# Fitting a minibinder to an EthD domain

The surface covered by the binder in these models consisted of a helical stretch, a short loop and a β-strand near the target's C-terminus. It mixed nonpolar side chains with polar groups available for hydrogen bonding. The target was an EthD domain-containing protein from Bacteroidota, and the binder had 67 residues.

Target: MTCSWNVFSDEILRSIIIKKITTIIKIKIMVKLVVMYGHPVDPAAFEAYYSETHLPIASKIKGLSRVEFTKFVGTPDGGKPSQYRMAELYFETIEELQKQMGSPEGQAAVNDIPHFASGGVDVMIGEVQS

Starting binder: DLVKLDRIRFDPDSAEFAAARRLFPDATAMYARRLRNSQGVYFENFYVLIDGRPYAIGMRNYDPAAQ

Folding the sequences together gives this model.
Amino acid sequence: MTCSWNVFSDEILRSIIIKKITTIIKIKIMVKLVVMYGHPVDPAAFEAYYSETHLPIASKIKGLSRVEFTKFVGTPDGGKPSQYRMAELYFETIEELQKQMGSPEGQAAVNDIPHFASGGVDVMIGEVQS
Amino acid sequence: DLVKLDRIRFDPDSAEFAAARRLFPDATAMYARRLRNSQGVYFENFYVLIDGRPYAIGMRNYDPAAQ
């Protein structure tokens, strides 16, 4: 004996099942910590401290899926970029980012920034959309 | 050497604290510690308390003359 559902019941049941599967398979969105630096008063001093002191501190952060360091070189119209450098620290989940920001290593890295960021800084958290 | 300046406490109902709770749901308080570095640059170090311990969650520079 074969059991069959009418079309209306099948659509409702399939909708409920799809919703539950979607909830279970909820795609974890990668996140990143972005540190944006303004143009320092003395770029050579910035670079010396950054490479010799700050990056060694920041390198102790765990749980990174990717890290990128950018020095801005221009704008499409040939002008000076509005920002000097950025760091992008990628984490697989917001929970991992929270854990590492709360860690001694993460706290040491963030709290070191005022020692060298003479052009200012903006620290932001983003969800990676692509 | 960093000079600690004012500390600002965020109202629990503020938009700033609401945003912080979305990322750190166990946060029980939020503050900004104002700082000045040896180069005369002013920062706000945003932090939350979780289980009574401070956790830095953001940082921005600010112009003290615009206050």

All structures were computed, and each change in binding reflects how a model judged the predicted interface, with nothing measured. Every mutant was made from the best design so far and compared with it. Swaps always refer to binder residues.

## N45I and A66R

The mutant with N45I, in strand 3, and A66R, in a loop, ranked about the same as the start. Neither design had a reliable placement on the target, so there were no contacts to compare. The starting sequence was kept.

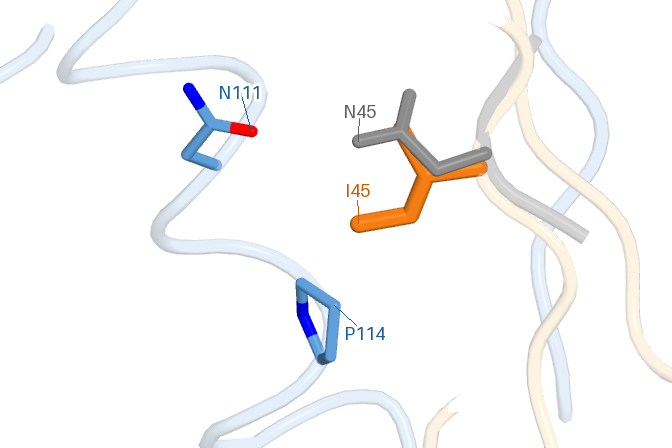
N45I near target N111 and P114, with the old side chain gray, the new one orange and target residues blue. Throughout, dashed lines are the polar contacts of just the one model drawn; the text goes by what most predictions agree on, which may be fewer bonds.

## Y47N and A56P

Predicted affinity increased greatly with Y47N in strand 3 and A56P in strand 4. The binder now settled into a defined position, with P56 against target M101, Q107 and V110, while N47 made no consistent contact. Proline's rigid, nonpolar ring may have suited this helical patch, although removing the bulky tyrosine could also have helped. Both swaps were carried forward.

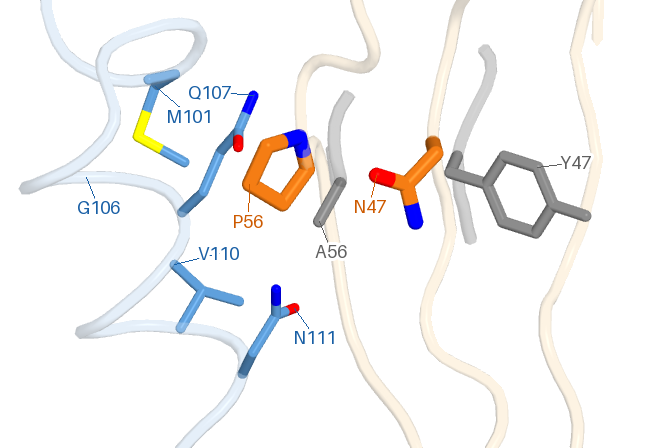
A56P and Y47N with target M101, G106, Q107, V110 and N111.

## Q39Y and F43S

The calculation strongly disfavored Q39Y, in a loop, combined with F43S, in strand 3. Q39 had rested against target S118, and F43 against P114, A117 and V121. The mutant could not be placed reliably. Serine probably left that nonpolar patch uncovered, but the tyrosine may have shared the blame.

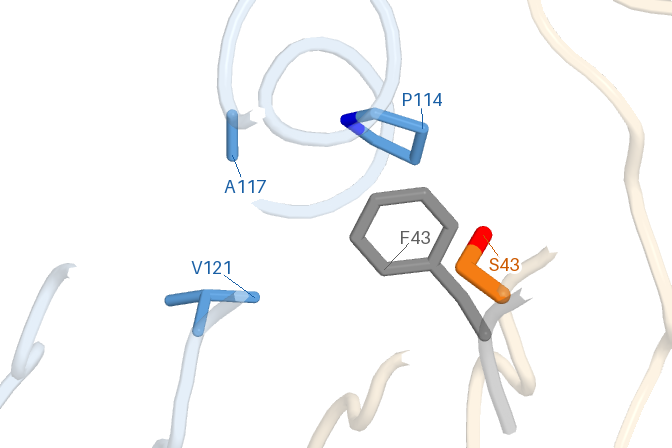
F43S with target P114, A117 and V121.

## F43I

On its own, F43I ranked far worse. Isoleucine still touched target P114 but no longer reached A117 or V121, and binder R53 lost contact with target G102. Since both side chains are hydrophobic, the size and flat shape of the phenylalanine ring appeared to matter.

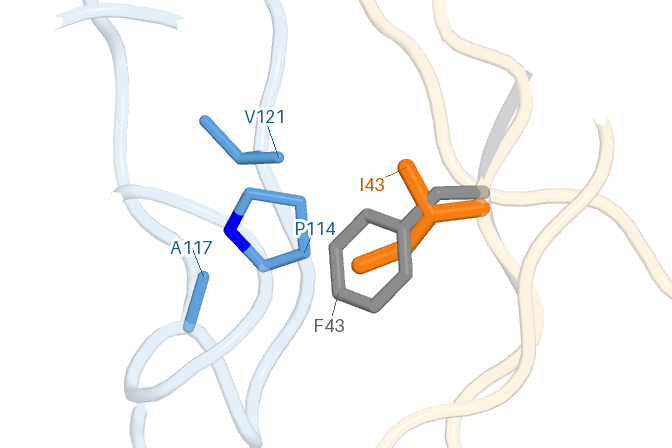
F43I with target P114, A117 and V121.

## L35V and I57V

Predicted affinity was essentially unchanged by L35V in strand 2 and I57V in strand 4. V35 still met target P114, and V57 grazed V123 and I125 as isoleucine had. Binder L23 gained contact with target I94. Slightly smaller side chains seemed tolerable here, but the pair was not adopted.

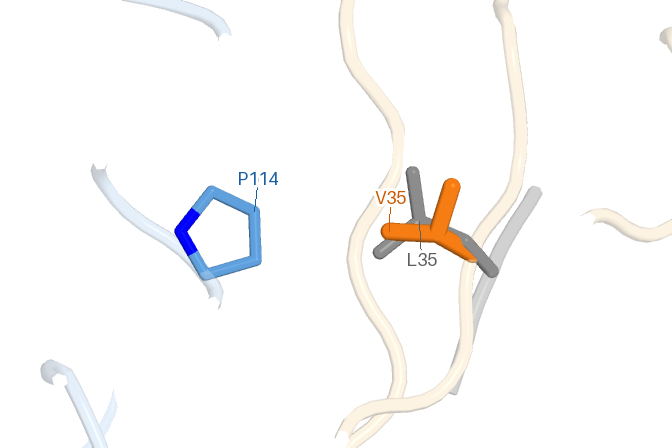
L35V with target P114.

## L2P and F24L

Two loop swaps, L2P and F24L, brought a large decrease in predicted affinity. P2 kept leucine's contacts with target P114 and H115. F24 had spanned target Q98 and I125, whereas L24 lay against I94 and Q98. Binder I50 and I57 gained packing on target Q98 and I125, respectively, but L23 lost its backbone hydrogen bond to Q98 and R53 left G102. This rearrangement may have been costly, though neither swap was tested alone.

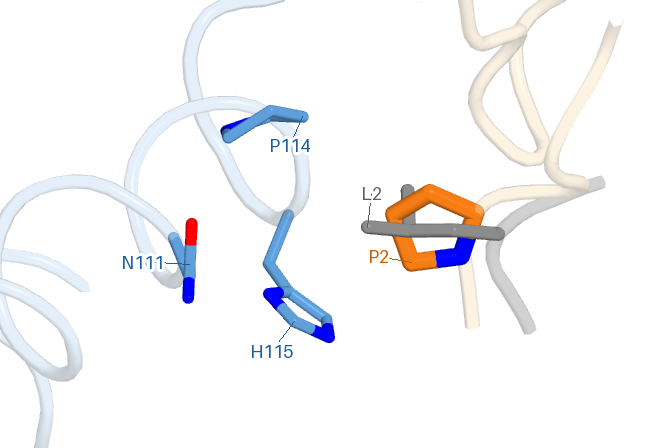
L2P with target N111, P114 and H115.

## L23F and R53N

The ranking hardly moved with L23F in helix 1 and R53N in strand 4. F23 preserved the backbone hydrogen bond to target Q98 and the packing on I125. Where R53 had leaned on target G102, N53 hydrogen-bonded to that residue's backbone and to Q107. Meanwhile, binder L35 lost target P114, and N45 lost its hydrogen bond to N111. Gains and losses may have canceled, and neither swap was kept.

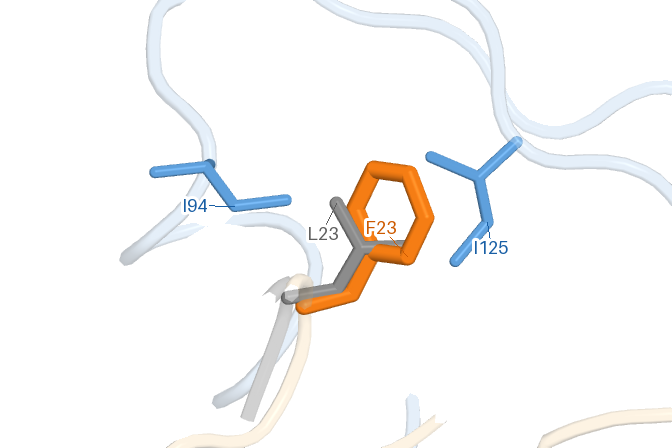
L23F with target I94 and I125.

## I57L and M59L

The strand 4 mutant carrying I57L and M59L ranked worse. M59 had nestled among target V110, I113, P114, V121 and V123, with its backbone hydrogen-bonded to that of V123. L59 retained all of this except V110, perhaps because leucine is shorter and less flexible. L57 brushed only target I125, having lost V123. Contacts also disappeared between binder F24, R33 and L35 and their respective target partners, I125, N111 and P114.

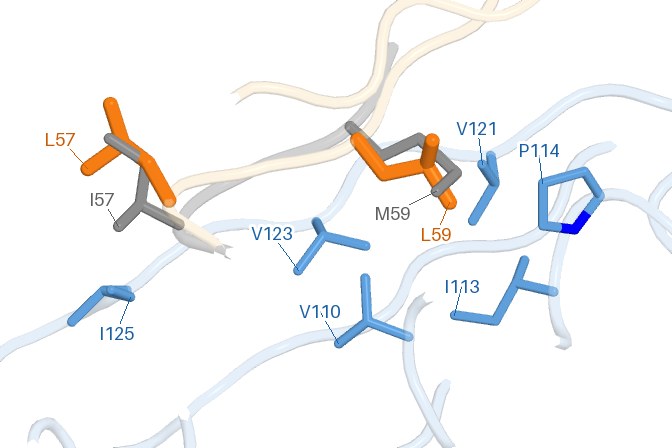
M59L and I57L with target V110, I113, P114, V121, V123 and I125.

## R33K and R60P

Predicted affinity decreased sharply with R33K in strand 2 and R60P in strand 4. R33 had hydrogen-bonded to target N111, while R60 had only skimmed V121 and D122. No dependable binding position remained. Proline lacks a backbone NH and may have distorted the strand beside M59, although lysine might also have been a poor substitute for arginine.

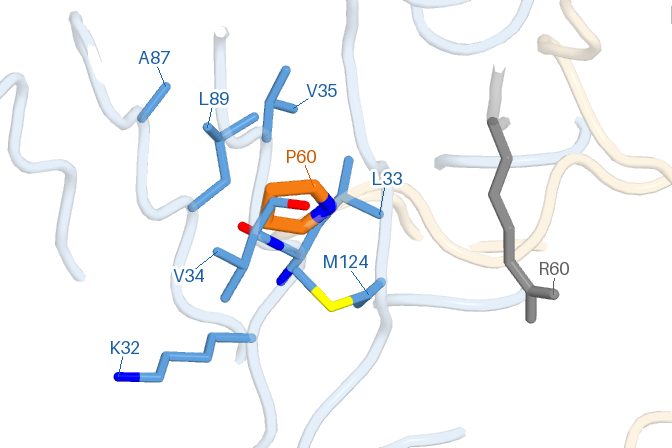
R60P, with the mutant laid onto the earlier design's pose, shown with target K32, L33, V34, V35, A87, L89 and M124.

## R33M and F43Q

R33M with F43Q was heavily disfavored by the calculation, which found no convincing placement. Methionine could not reproduce R33's hydrogen bond to target N111, and polar glutamine replaced the ring that had covered P114, A117 and V121. Given the F43I result, losing that ring could have explained much of the decline.

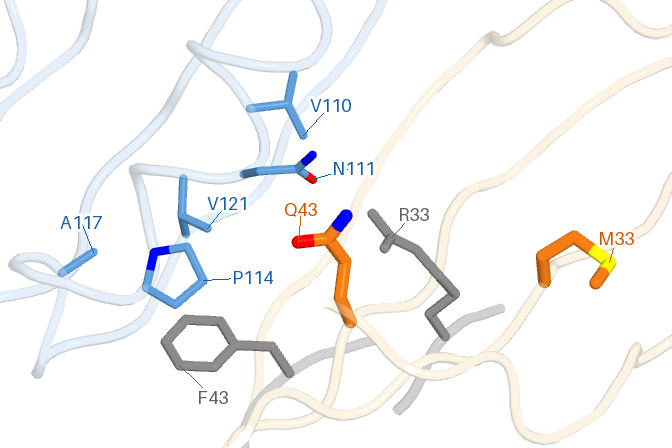
F43Q and R33M with target V110, N111, P114, A117 and V121.

## L2Y and Y55F

Pairing L2Y with Y55F, in strand 4, gave a mutant that ranked far worse. Y2 kept the packing on target P114 and H115 and added a hydrogen bond to the N111 backbone. F55 retained tyrosine's contacts with target Q98 and G102 but lost M101. Binder R33 also lost its bond to N111, and R53 its contact with G102. The new hydrogen bond evidently did not compensate.

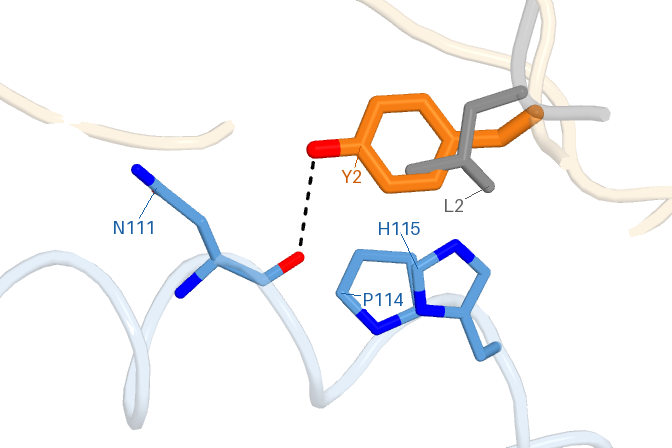
L2Y with target N111, P114 and H115.

## L2Y and V41T

Predicted affinity also decreased steeply when L2Y accompanied V41T, in strand 3. T41 traded valine's packing on target S118 for a hydrogen bond to its backbone. Y2 again touched target P114 and H115 and bonded to the N111 backbone, and again binder R33 lost N111. The repetition suggested that tyrosine disturbed this corner, without ruling out a cost from either accompanying swap.

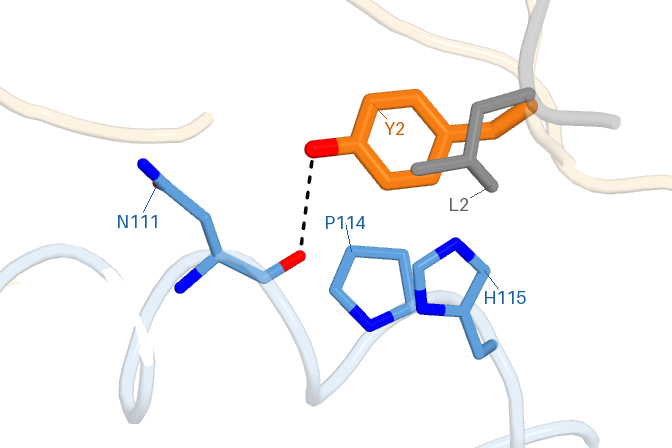
L2Y with target N111, P114 and H115.

## V41I

The single swap V41I ranked worse. Isoleucine lay against target S118 just as valine had, so the contacts did not explain the result. There may have been little room for an extra carbon.

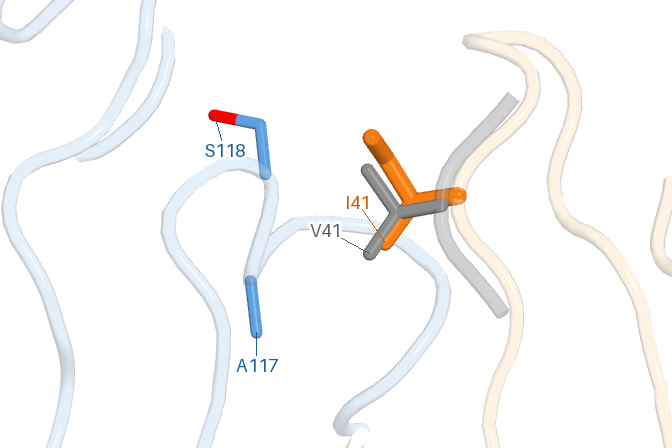
V41I with target A117 and S118.

## P56A and N61D

A large decrease in predicted affinity followed P56A and N61D, both in strand 4. P56 had packed against target M101, Q107 and V110. N61 had rested on target G120 and hydrogen-bonded to the V121 backbone. The mutant's placement became uncertain, as in the earlier designs with A56. However, aspartate also added a negative charge and removed a hydrogen-bond donor, so the proline's contribution remained unresolved.

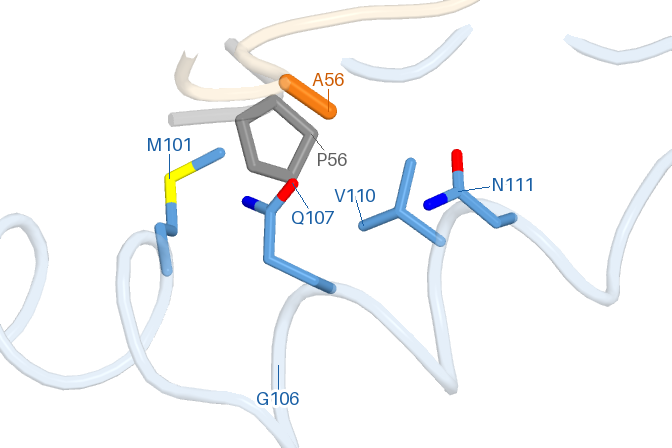
P56A with target M101, G106, Q107, V110 and N111.

## L2E and N37D

The mutant with L2E and N37D, the latter in strand 2, ranked far worse. L2 had covered target P114 and H115, and N37 had hydrogen-bonded to the P114 backbone. With both residues acidic, the model found no clear binding position. Proline's backbone offers only a carbonyl acceptor, which a charged aspartate cannot satisfy, and glutamate probably suited the nonpolar ring poorly.

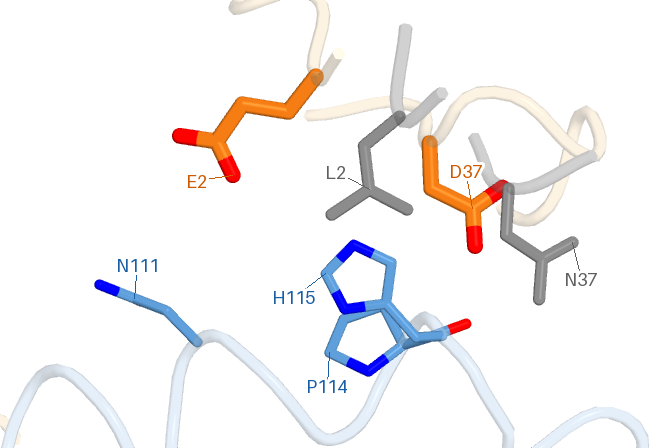
L2E and N37D with target N111, P114 and H115.

## F24H and L35H

The calculation strongly disfavored F24H together with L35H. F24 had lain across target Q98 and I125, and L35 against P114, but the mutant had no trustworthy placement. Polar imidazole rings were plausibly poor replacements at these two hydrophobic contacts.

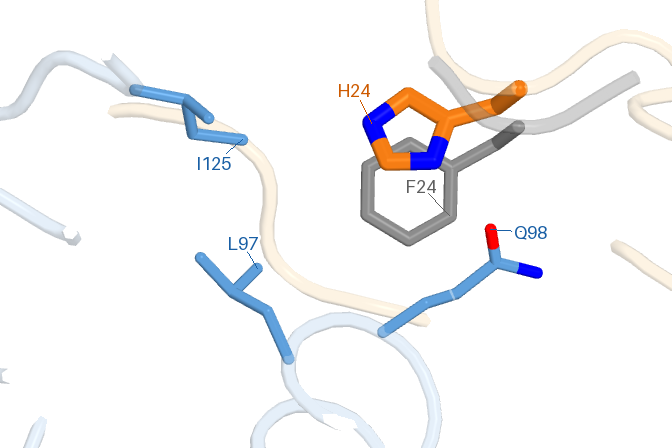
F24H with target L97, Q98 and I125.

## Y55H

Predicted affinity increased with Y55H alone. Histidine kept tyrosine's packing on target M101 and G102 while giving up Q98. A smaller, polar ring may have fitted more comfortably against this helix, though the contacts did not establish why. The swap was kept.

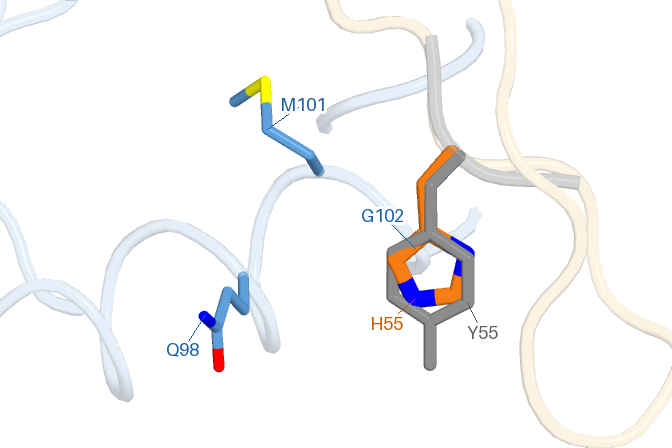
Y55H with target Q98, M101 and G102.

## What the predictions favored

The best design overall carried Y47N, A56P and Y55H. It ranked far better than the start, and its interface was predicted with confidence.

Final binder: DLVKLDRIRFDPDSAEFAAARRLFPDATAMYARRLRNSQGVYFENFNVLIDGRPHPIGMRNYDPAAQ

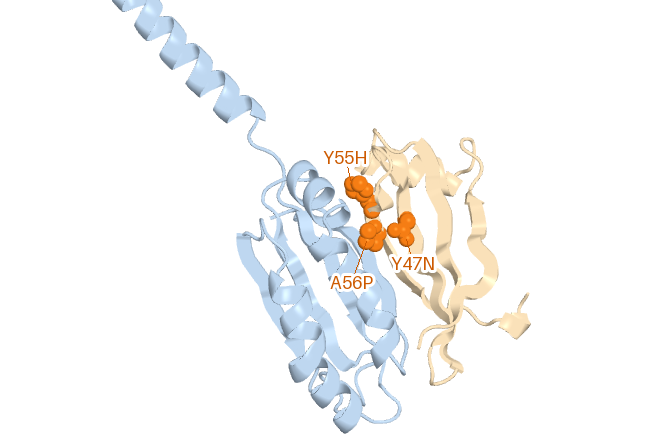
The whole final complex, with the target pale blue, the binder pale orange and side chains that differ from the start as orange spheres.

The predictions favored a nonpolar center around target P114. Binder F43 supplied a broad aromatic ring, and M59 a flexible chain reaching V110, I113, P114, V121 and V123, along with backbone pairing to V123. Binder L2 and L35 added aliphatic cover, while L23 and F24 met target Q98 and I125. Compact rings at binder H55 and P56 suited the helical patch of M101, G102, Q107 and V110, and valine was preferred to isoleucine at binder position 41, beside target S118.

Around this center, neutral amides on binder N37, Q39, N45 and N61 hydrogen-bonded to target P114, S118, N111 and V121, respectively.

The calculations argued most clearly against replacing F43 with a smaller side chain or enlarging V41. Paired swaps also cautioned against acids in place of N37 or N61, proline at position 60, tyrosine at position 2, and polar groups at positions 2, 24 and 35. An added hydrogen bond did not by itself signal higher predicted affinity.